The target was the DUF4325 domain-containing protein from Candidatus Nitrosocosmicus oleophilus.

Target sequence: MIAIHVIFIRDFISEDLKIKKSAATLVEKLIEDIPSNDIIIDFSNVNSITPEFVHQYLISKRKIKKEIHEVNLPSYVESIISKAQKSIKVT

Starting nanobody, numbered sequentially along the chain: EVQLVESGGGLVQPGGSLRLSCAASGGTVRTFLMGWFRQAPGKEREFVAAIRASLGITAYADSVKGRFTISADNSKNTAYLQMNSLKPEDTAVYYCAKLNVDGDDDWGQGTLVTVSS

The two are predicted to dock like this:
Amino acid sequence: MIAIHVIFIRDFISEDLKIKKSAATLVEKLIEDIPSNDIIIDFSNVNSITPEFVHQYLISKRKIKKEIHEVNLPSYVESIISKAQKSIKVT
Amino acid sequence: EVQLVESGGGLVQPGGSLRLSCAASGGTVRTFLMGWFRQAPGKEREFVAAIRASLGITAYADSVKGRFTISADNSKNTAYLQMNSLKPEDTAVYYCAKLNVDGDDDWGQGTLVTVSS
């Protein structure tokens, strides 16, 4: 059955998103195995996110073909993601 | 460019119902992943519901399951949020959005829903 899958990232990893391998595992193994093409990742109740986690998260997203939509990002995280996206932009 | 305009907000008593509308232009709702979000005073914006209109598949926040229904009418290029059994904690500004893969989501201006005795 195809569905929209909503993930609260705090529930899948932790309230502190620090480890690059956790980002890779979330995206490349856990999300990739979900039988939905539309994935909403809700960042509510996340206390901290490191640039290293964000960088790996974005790299891992490019390896899979799902539509991943981030919602409720803290404003400081939006800045980190924007900066990271510019540094890994592809042609 | 996609433009979204919400309507249908208002004041309603607990237990009442409202239907919110999100009229789209600059794109076709059937091809969208549409979401409803809400933000109560002093709180972070939270996810309420989403629909992939082309497939008719939906998702809901646990706090609204069984009470709210998201839908789309492709002939009117409009998404809807039917809100039943409203509670004071549903009081918020409700926003519709077209969720995009690259970010830069398209947002409406918001419509206020007040649930109060």

All structures, and the effect of every mutation on binding, were inferred by computation rather than measured.

## Candidate 1: N100->Q

The mutation N100->Q lengthened an amide side chain in the binder's CDR3, where N100 formed a backbone hydrogen bond with H69 on a target strand. The candidate was predicted to bind about as well as its parent, the starting design, which was retained. Q100 only grazed H69, while binder R45 gained a backbone hydrogen bond with target N72. The loss and the gain may have offset each other.

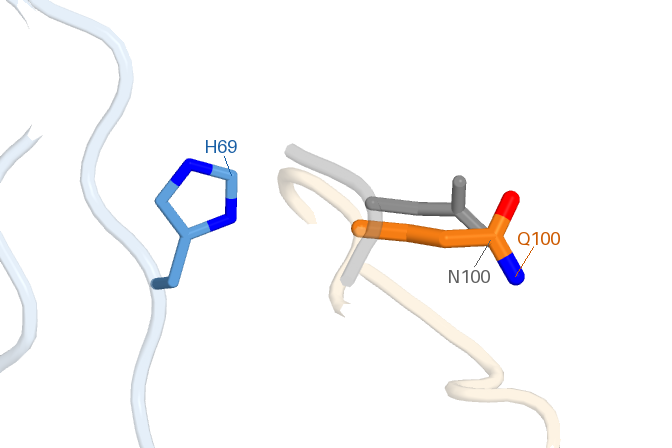
N100->Q beside target H69, with the old side chain in gray, the new one in orange and the target in blue. Throughout, dashed lines are the polar contacts of just the one model drawn; the text goes by what most predictions agree on, which may be fewer bonds.

## Candidate 2: L33->K

In CDR1, L33->K placed a positive charge where leucine had rested against target I4 and H69. Predicted binding was weaker, and the mutation was dropped. The complex could not be modelled reliably, but a charged amine would plausibly be costly to bury against the hydrocarbon side chain of I4.

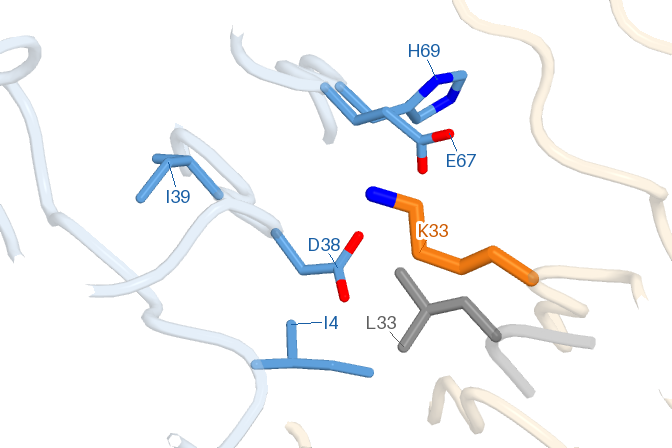
L33->K with target I4, D38, I39, E67 and H69.

## Candidate 3: L33->I

L33->I exchanged the same leucine, the partner of target I4 and H69, for an isomer that branches closer to the backbone. Binding was predicted to be essentially unchanged, so the parent stood. Although the placement of I33 was uncertain, the result suggested that this site tolerated another nonpolar shape.

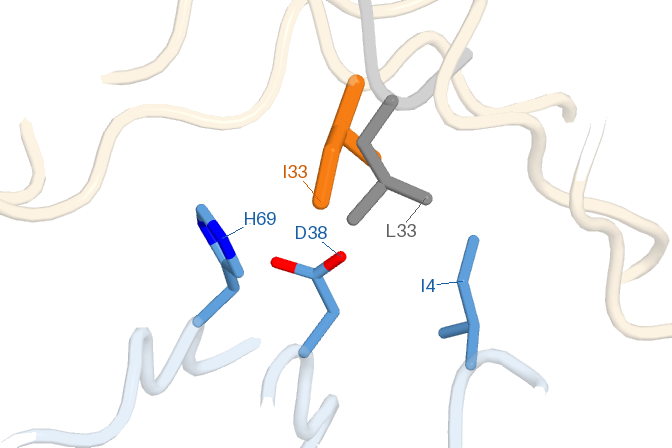
L33->I with target I4, D38 and H69.

## Candidate 4: T58->K

T58, in CDR2, made only glancing contact with target I4, and T58->K gave it a long, charged side chain. This candidate was predicted to bind worse and was set aside. It yielded no dependable binding geometry, and so slight an original contact did not explain the loss.

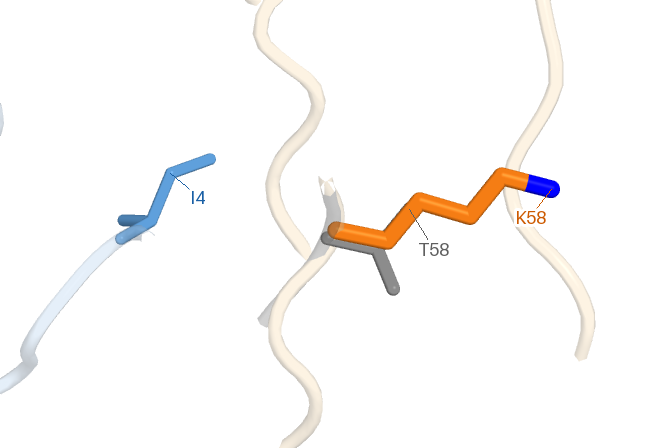
T58->K near target I4.

## Candidate 5: R52->K

R52->K kept the positive charge of a CDR2 residue that lay against target I4 and formed salt bridges with D38 and E67, both on target strands. The lysine variant was predicted to bind more weakly, and arginine stayed. No trustworthy pose emerged. Arginine's broad guanidinium group can engage two carboxylates at once, an arrangement that the shorter lysine may have been unable to reproduce.

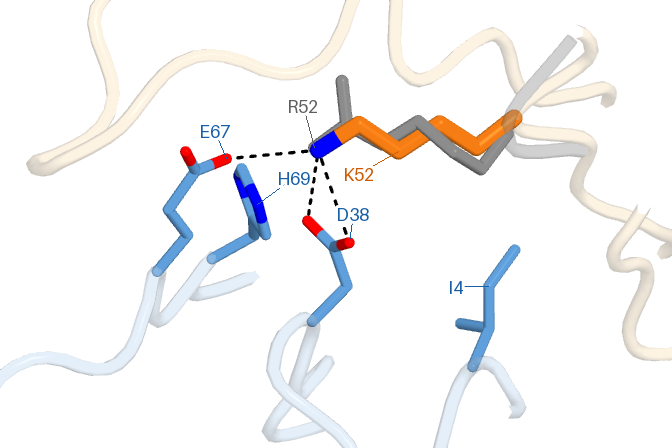
R52->K with target I4, D38, E67 and H69.

## Candidate 6: N100->S

N100->S shortened the CDR3 residue that shared a backbone hydrogen bond with target H69. The prediction was for binding on a par with the parent, which was kept. S100 preserved the hydrogen bond. Together with the glutamine result, this suggested that the particular polar side chain mattered little here, as might be expected of a main-chain interaction.

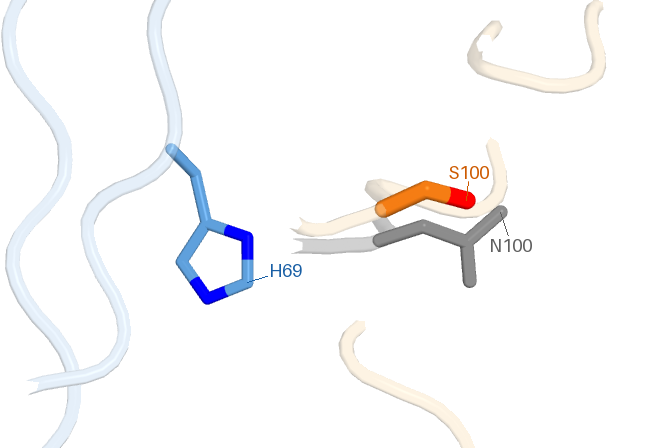
N100->S beside target H69.

## Candidate 7: L99->V

L99, in CDR3, sat against the target strand residues I40, H69 and V71, and L99->V shortened it by one carbon. The candidate was predicted to bind worse and was not carried forward. Its contacts could not be assigned with confidence, but valine probably lacked the reach to cover this largely nonpolar patch.

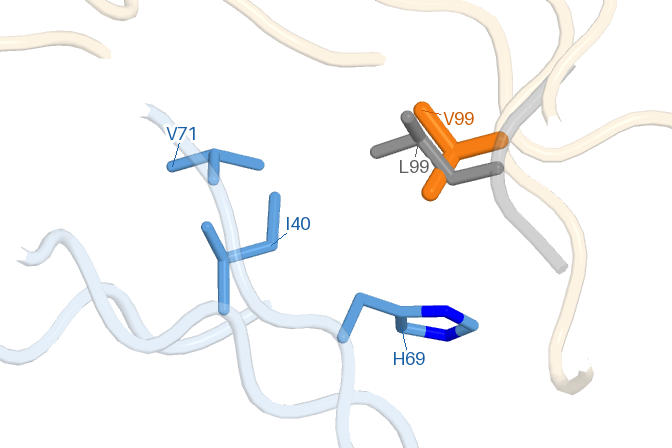
L99->V with target I40, H69 and V71.

## Candidate 8: I51->V

I51->V removed a methyl group from a CDR2 residue that only brushed target I4. Weaker binding was predicted, leaving the parent in place, and the docking was uncertain. The original contact offered little explanation. Position 51 usually faces the nanobody core, so the mutation may have loosened the support for CDR2.

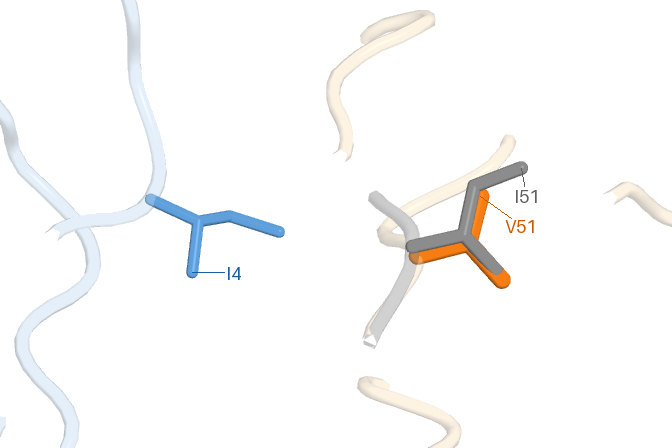
I51->V near target I4.

## Candidate 9: L55->M

Also in CDR2, L55->M substituted a more flexible nonpolar side chain for one in marginal contact with I2, in the target's N-terminal loop. The candidate was predicted to bind neither better nor worse to any clear degree, and it was not adopted. Its pose remained unresolved, although a neutral result was consistent with a position at the edge of the interface.

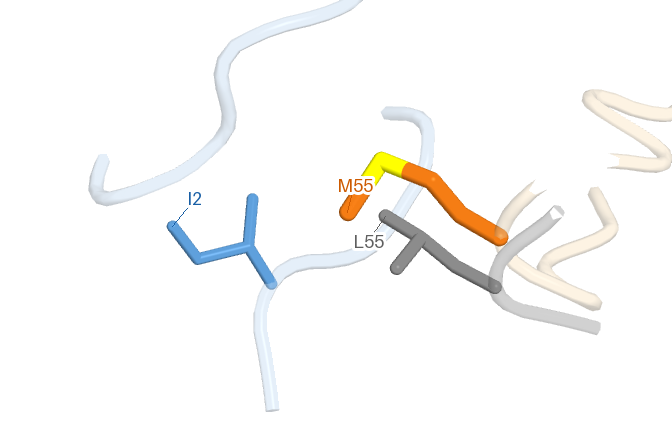
L55->M near target I2.

## Candidate 10: D102->E

D102->E extended an acidic CDR3 side chain that had been just within reach of Q85 on a target helix. Predicted binding stayed about level, and the parent was again retained. E102 made no persistent contact with the target, so the extra length apparently offered nothing while the charge remained the same.

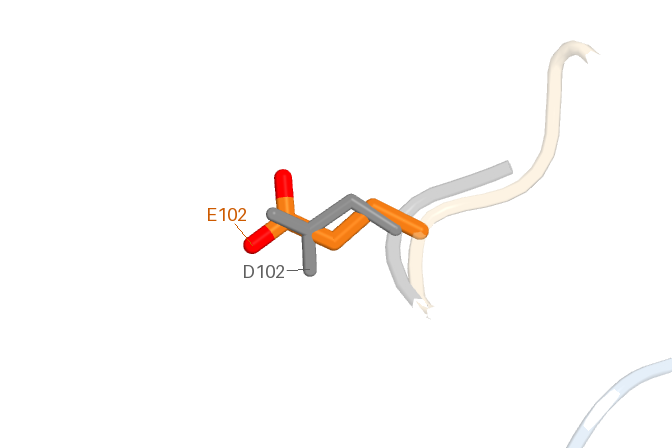
D102->E, with no target residue close enough to be drawn.

## Candidate 11: R52->I

R52->I put a short hydrocarbon in place of the arginine that contacted target I4 and paired with D38 and E67. This candidate was predicted to bind more weakly and was discarded. No reliable complex was obtained, but isoleucine could form neither salt bridge. Since lysine had also fallen short, the site appeared to need both the charge and the geometry of arginine.

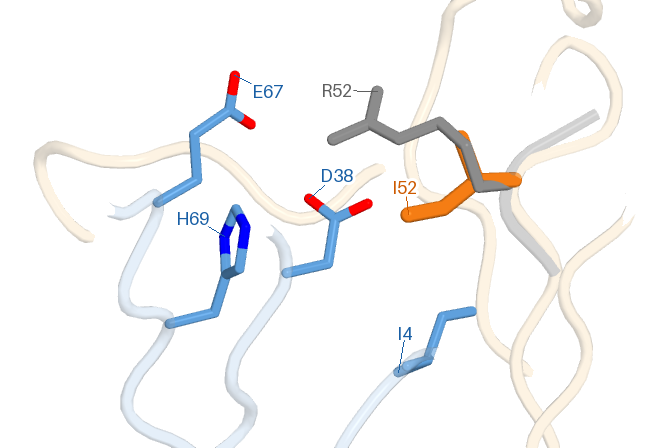
R52->I laid onto the parent's pose, with target I4, D38, E67 and H69.

## Candidate 12: G103->E

G103->E added an acidic side chain at a CDR3 glycine that had no stable contact with the target. The candidate was predicted to bind more tightly and became the new parent.

E103 itself had no lasting target contact, and the differences lay elsewhere. Binder R45 gained a backbone hydrogen bond with target N72, while binder D102 hydrogen-bonded to target Q85 but also came near the like-charged target E70. Binder I57 lost contact with target I2. The benefit was probably indirect, perhaps because replacing glycine restricted the conformations open to CDR3.

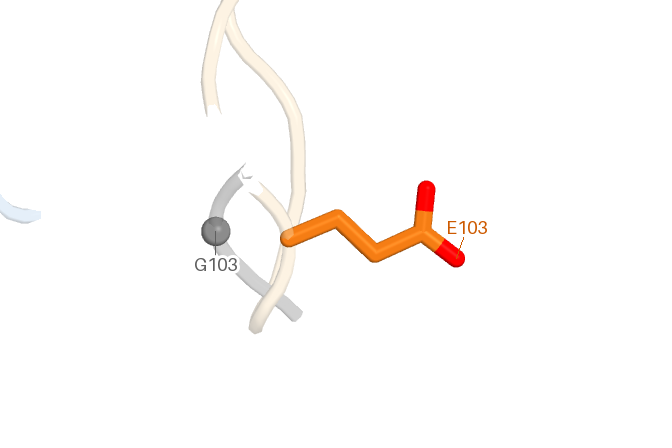
G103->E, with no target residue near enough to be shown.

## Candidate 13: L99->E

L99->E introduced a carboxylate where the binder's leucine covered target I40, H69 and V71. Binding was predicted to be far worse, so the parent kept L99. The variant could not be docked with confidence. Burying a charge against I40 and V71 would carry a heavy desolvation cost, which may explain why this loss was larger than the one seen with valine.

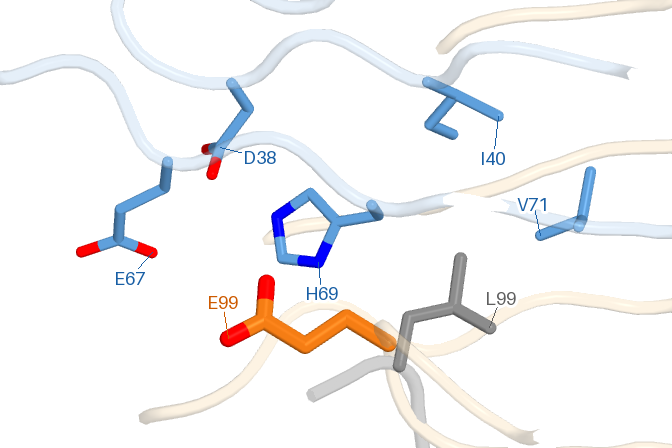
L99->E laid onto the parent's pose, with target D38, I40, E67, H69 and V71.

## Candidate 14: V101->A

V101->A trimmed a CDR3 side chain that leaned against target E67. The alanine variant was predicted to bind more weakly and was rejected. Its pose was ill defined, but the lost methyl groups had plausibly covered the aliphatic part of E67, the same glutamate that paired with binder R52.

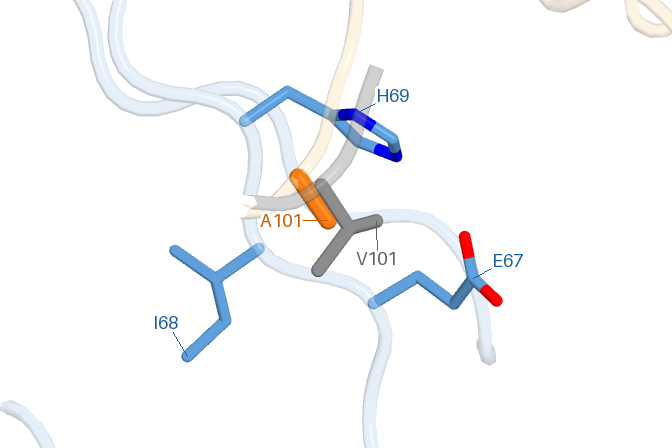
V101->A with target E67, I68 and H69.

## Candidate 15: L33->M

L33->M placed a longer, unbranched side chain at the CDR1 position that, in the current parent, contacted target I4, I40 and H69. This candidate was predicted to bind far more tightly and replaced the parent, carrying both E103 and M33 forward.

M33 kept I4 and H69 but touched D38 instead of I40. The binder's framework contacts also shifted. F47 moved from target V6 to V71 and gained a backbone hydrogen bond with target N72, while R45 lost its own bond to that residue. Binder E44 exchanged a hydrogen bond to the backbone of target N45 for one to S75. Methionine may have let the two surfaces settle into a closer fit, offering flexibility that leucine and isoleucine lacked without the charge of lysine.

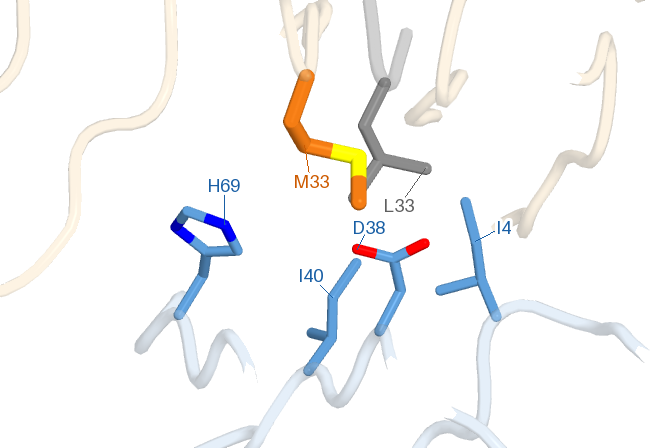
L33->M with target I4, D38, I40 and H69.

## Candidate 16: D102->N

In this parent, binder D102 formed a salt bridge with K61 on a target helix, and D102->N removed its charge while preserving its size. The candidate was predicted to bind better and was taken as the next parent.

N102 lay against target R62. Binder R45 gained a salt bridge with target E78, and binder E103 gained a backbone hydrogen bond with target Q85. A neutral amide may have let the acid-rich CDR3 settle more easily against the helices, outweighing the lost ion pair. This fitted the lack of gain from glutamate, although that mutation had been made in an earlier parent.

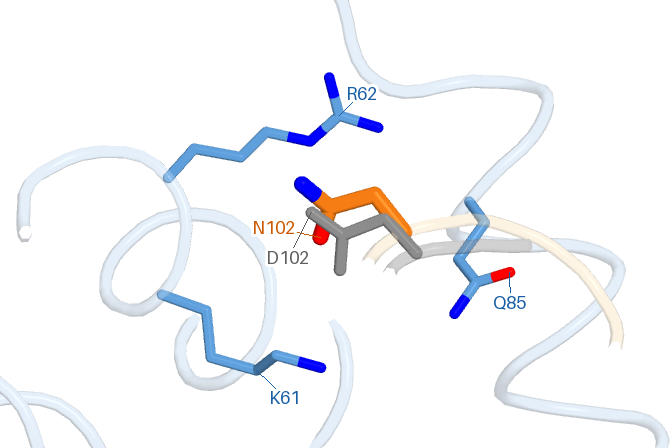
D102->N with target K61, R62 and Q85.

## Candidate 17: E103->G

E103->G restored the original glycine at a CDR3 position that now shared a backbone hydrogen bond with target Q85. The reversion was predicted to bind more weakly, and glutamate was kept. G103 had no consistent target contact, and the interactions of binder R45, N102 and D104 with target E78, R62 and S82, respectively, were also lost. These wider losses supported the inference that E103 helped to hold the loop in shape.

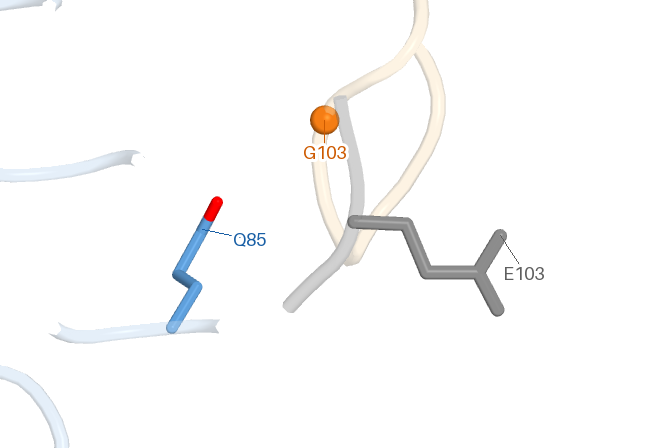
E103->G near target Q85.

## The resulting design and the target's preferences

The best design overall was candidate 16, which combined L33->M, D102->N and G103->E. It was predicted to bind far more tightly than the starting nanobody, and its interface was modelled with confidence.

Final sequence: EVQLVESGGGLVQPGGSLRLSCAASGGTVRTFMMGWFRQAPGKEREFVAAIRASLGITAYADSVKGRFTISADNSKNTAYLQMNSLKPEDTAVYYCAKLNVNEDDDWGQGTLVTVSS

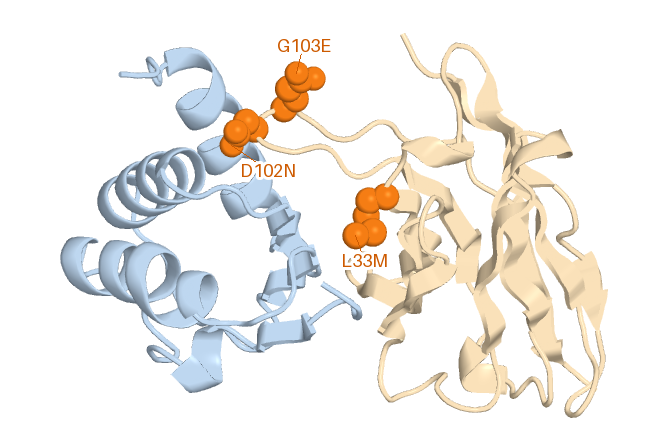
The final complex, with the target in pale blue, the binder in pale orange and the side chains that differ from the start as orange spheres.

The predictions favored nonpolar cover for the target's strands and N-terminal loop. Binder M33 met target I4, D38 and H69, and L99 met H69. Methionine was the best residue tried at position 33, and leucine the best at 99. Binder F37 and F47 covered target V71, with F47 also reaching I40, while I57 and A59 lay against the N-terminal loop, although none of these was varied. At target D38 and E67, the preference was for arginine at binder position 52, with V101 alongside E67.

Along the target's helices, the predictions favored a neutral amide at binder position 102 and glutamate over glycine at 103, accompanied by polar contacts from binder R45 to target E78 and from binder D104 to target S82. Positions 55 and 100 tolerated the conservative mutations tried. The changes to avoid, on these predictions, were charge at binder positions 33 and 99, lysine at 58, replacement of R52, and smaller side chains at 51, 99 and 101.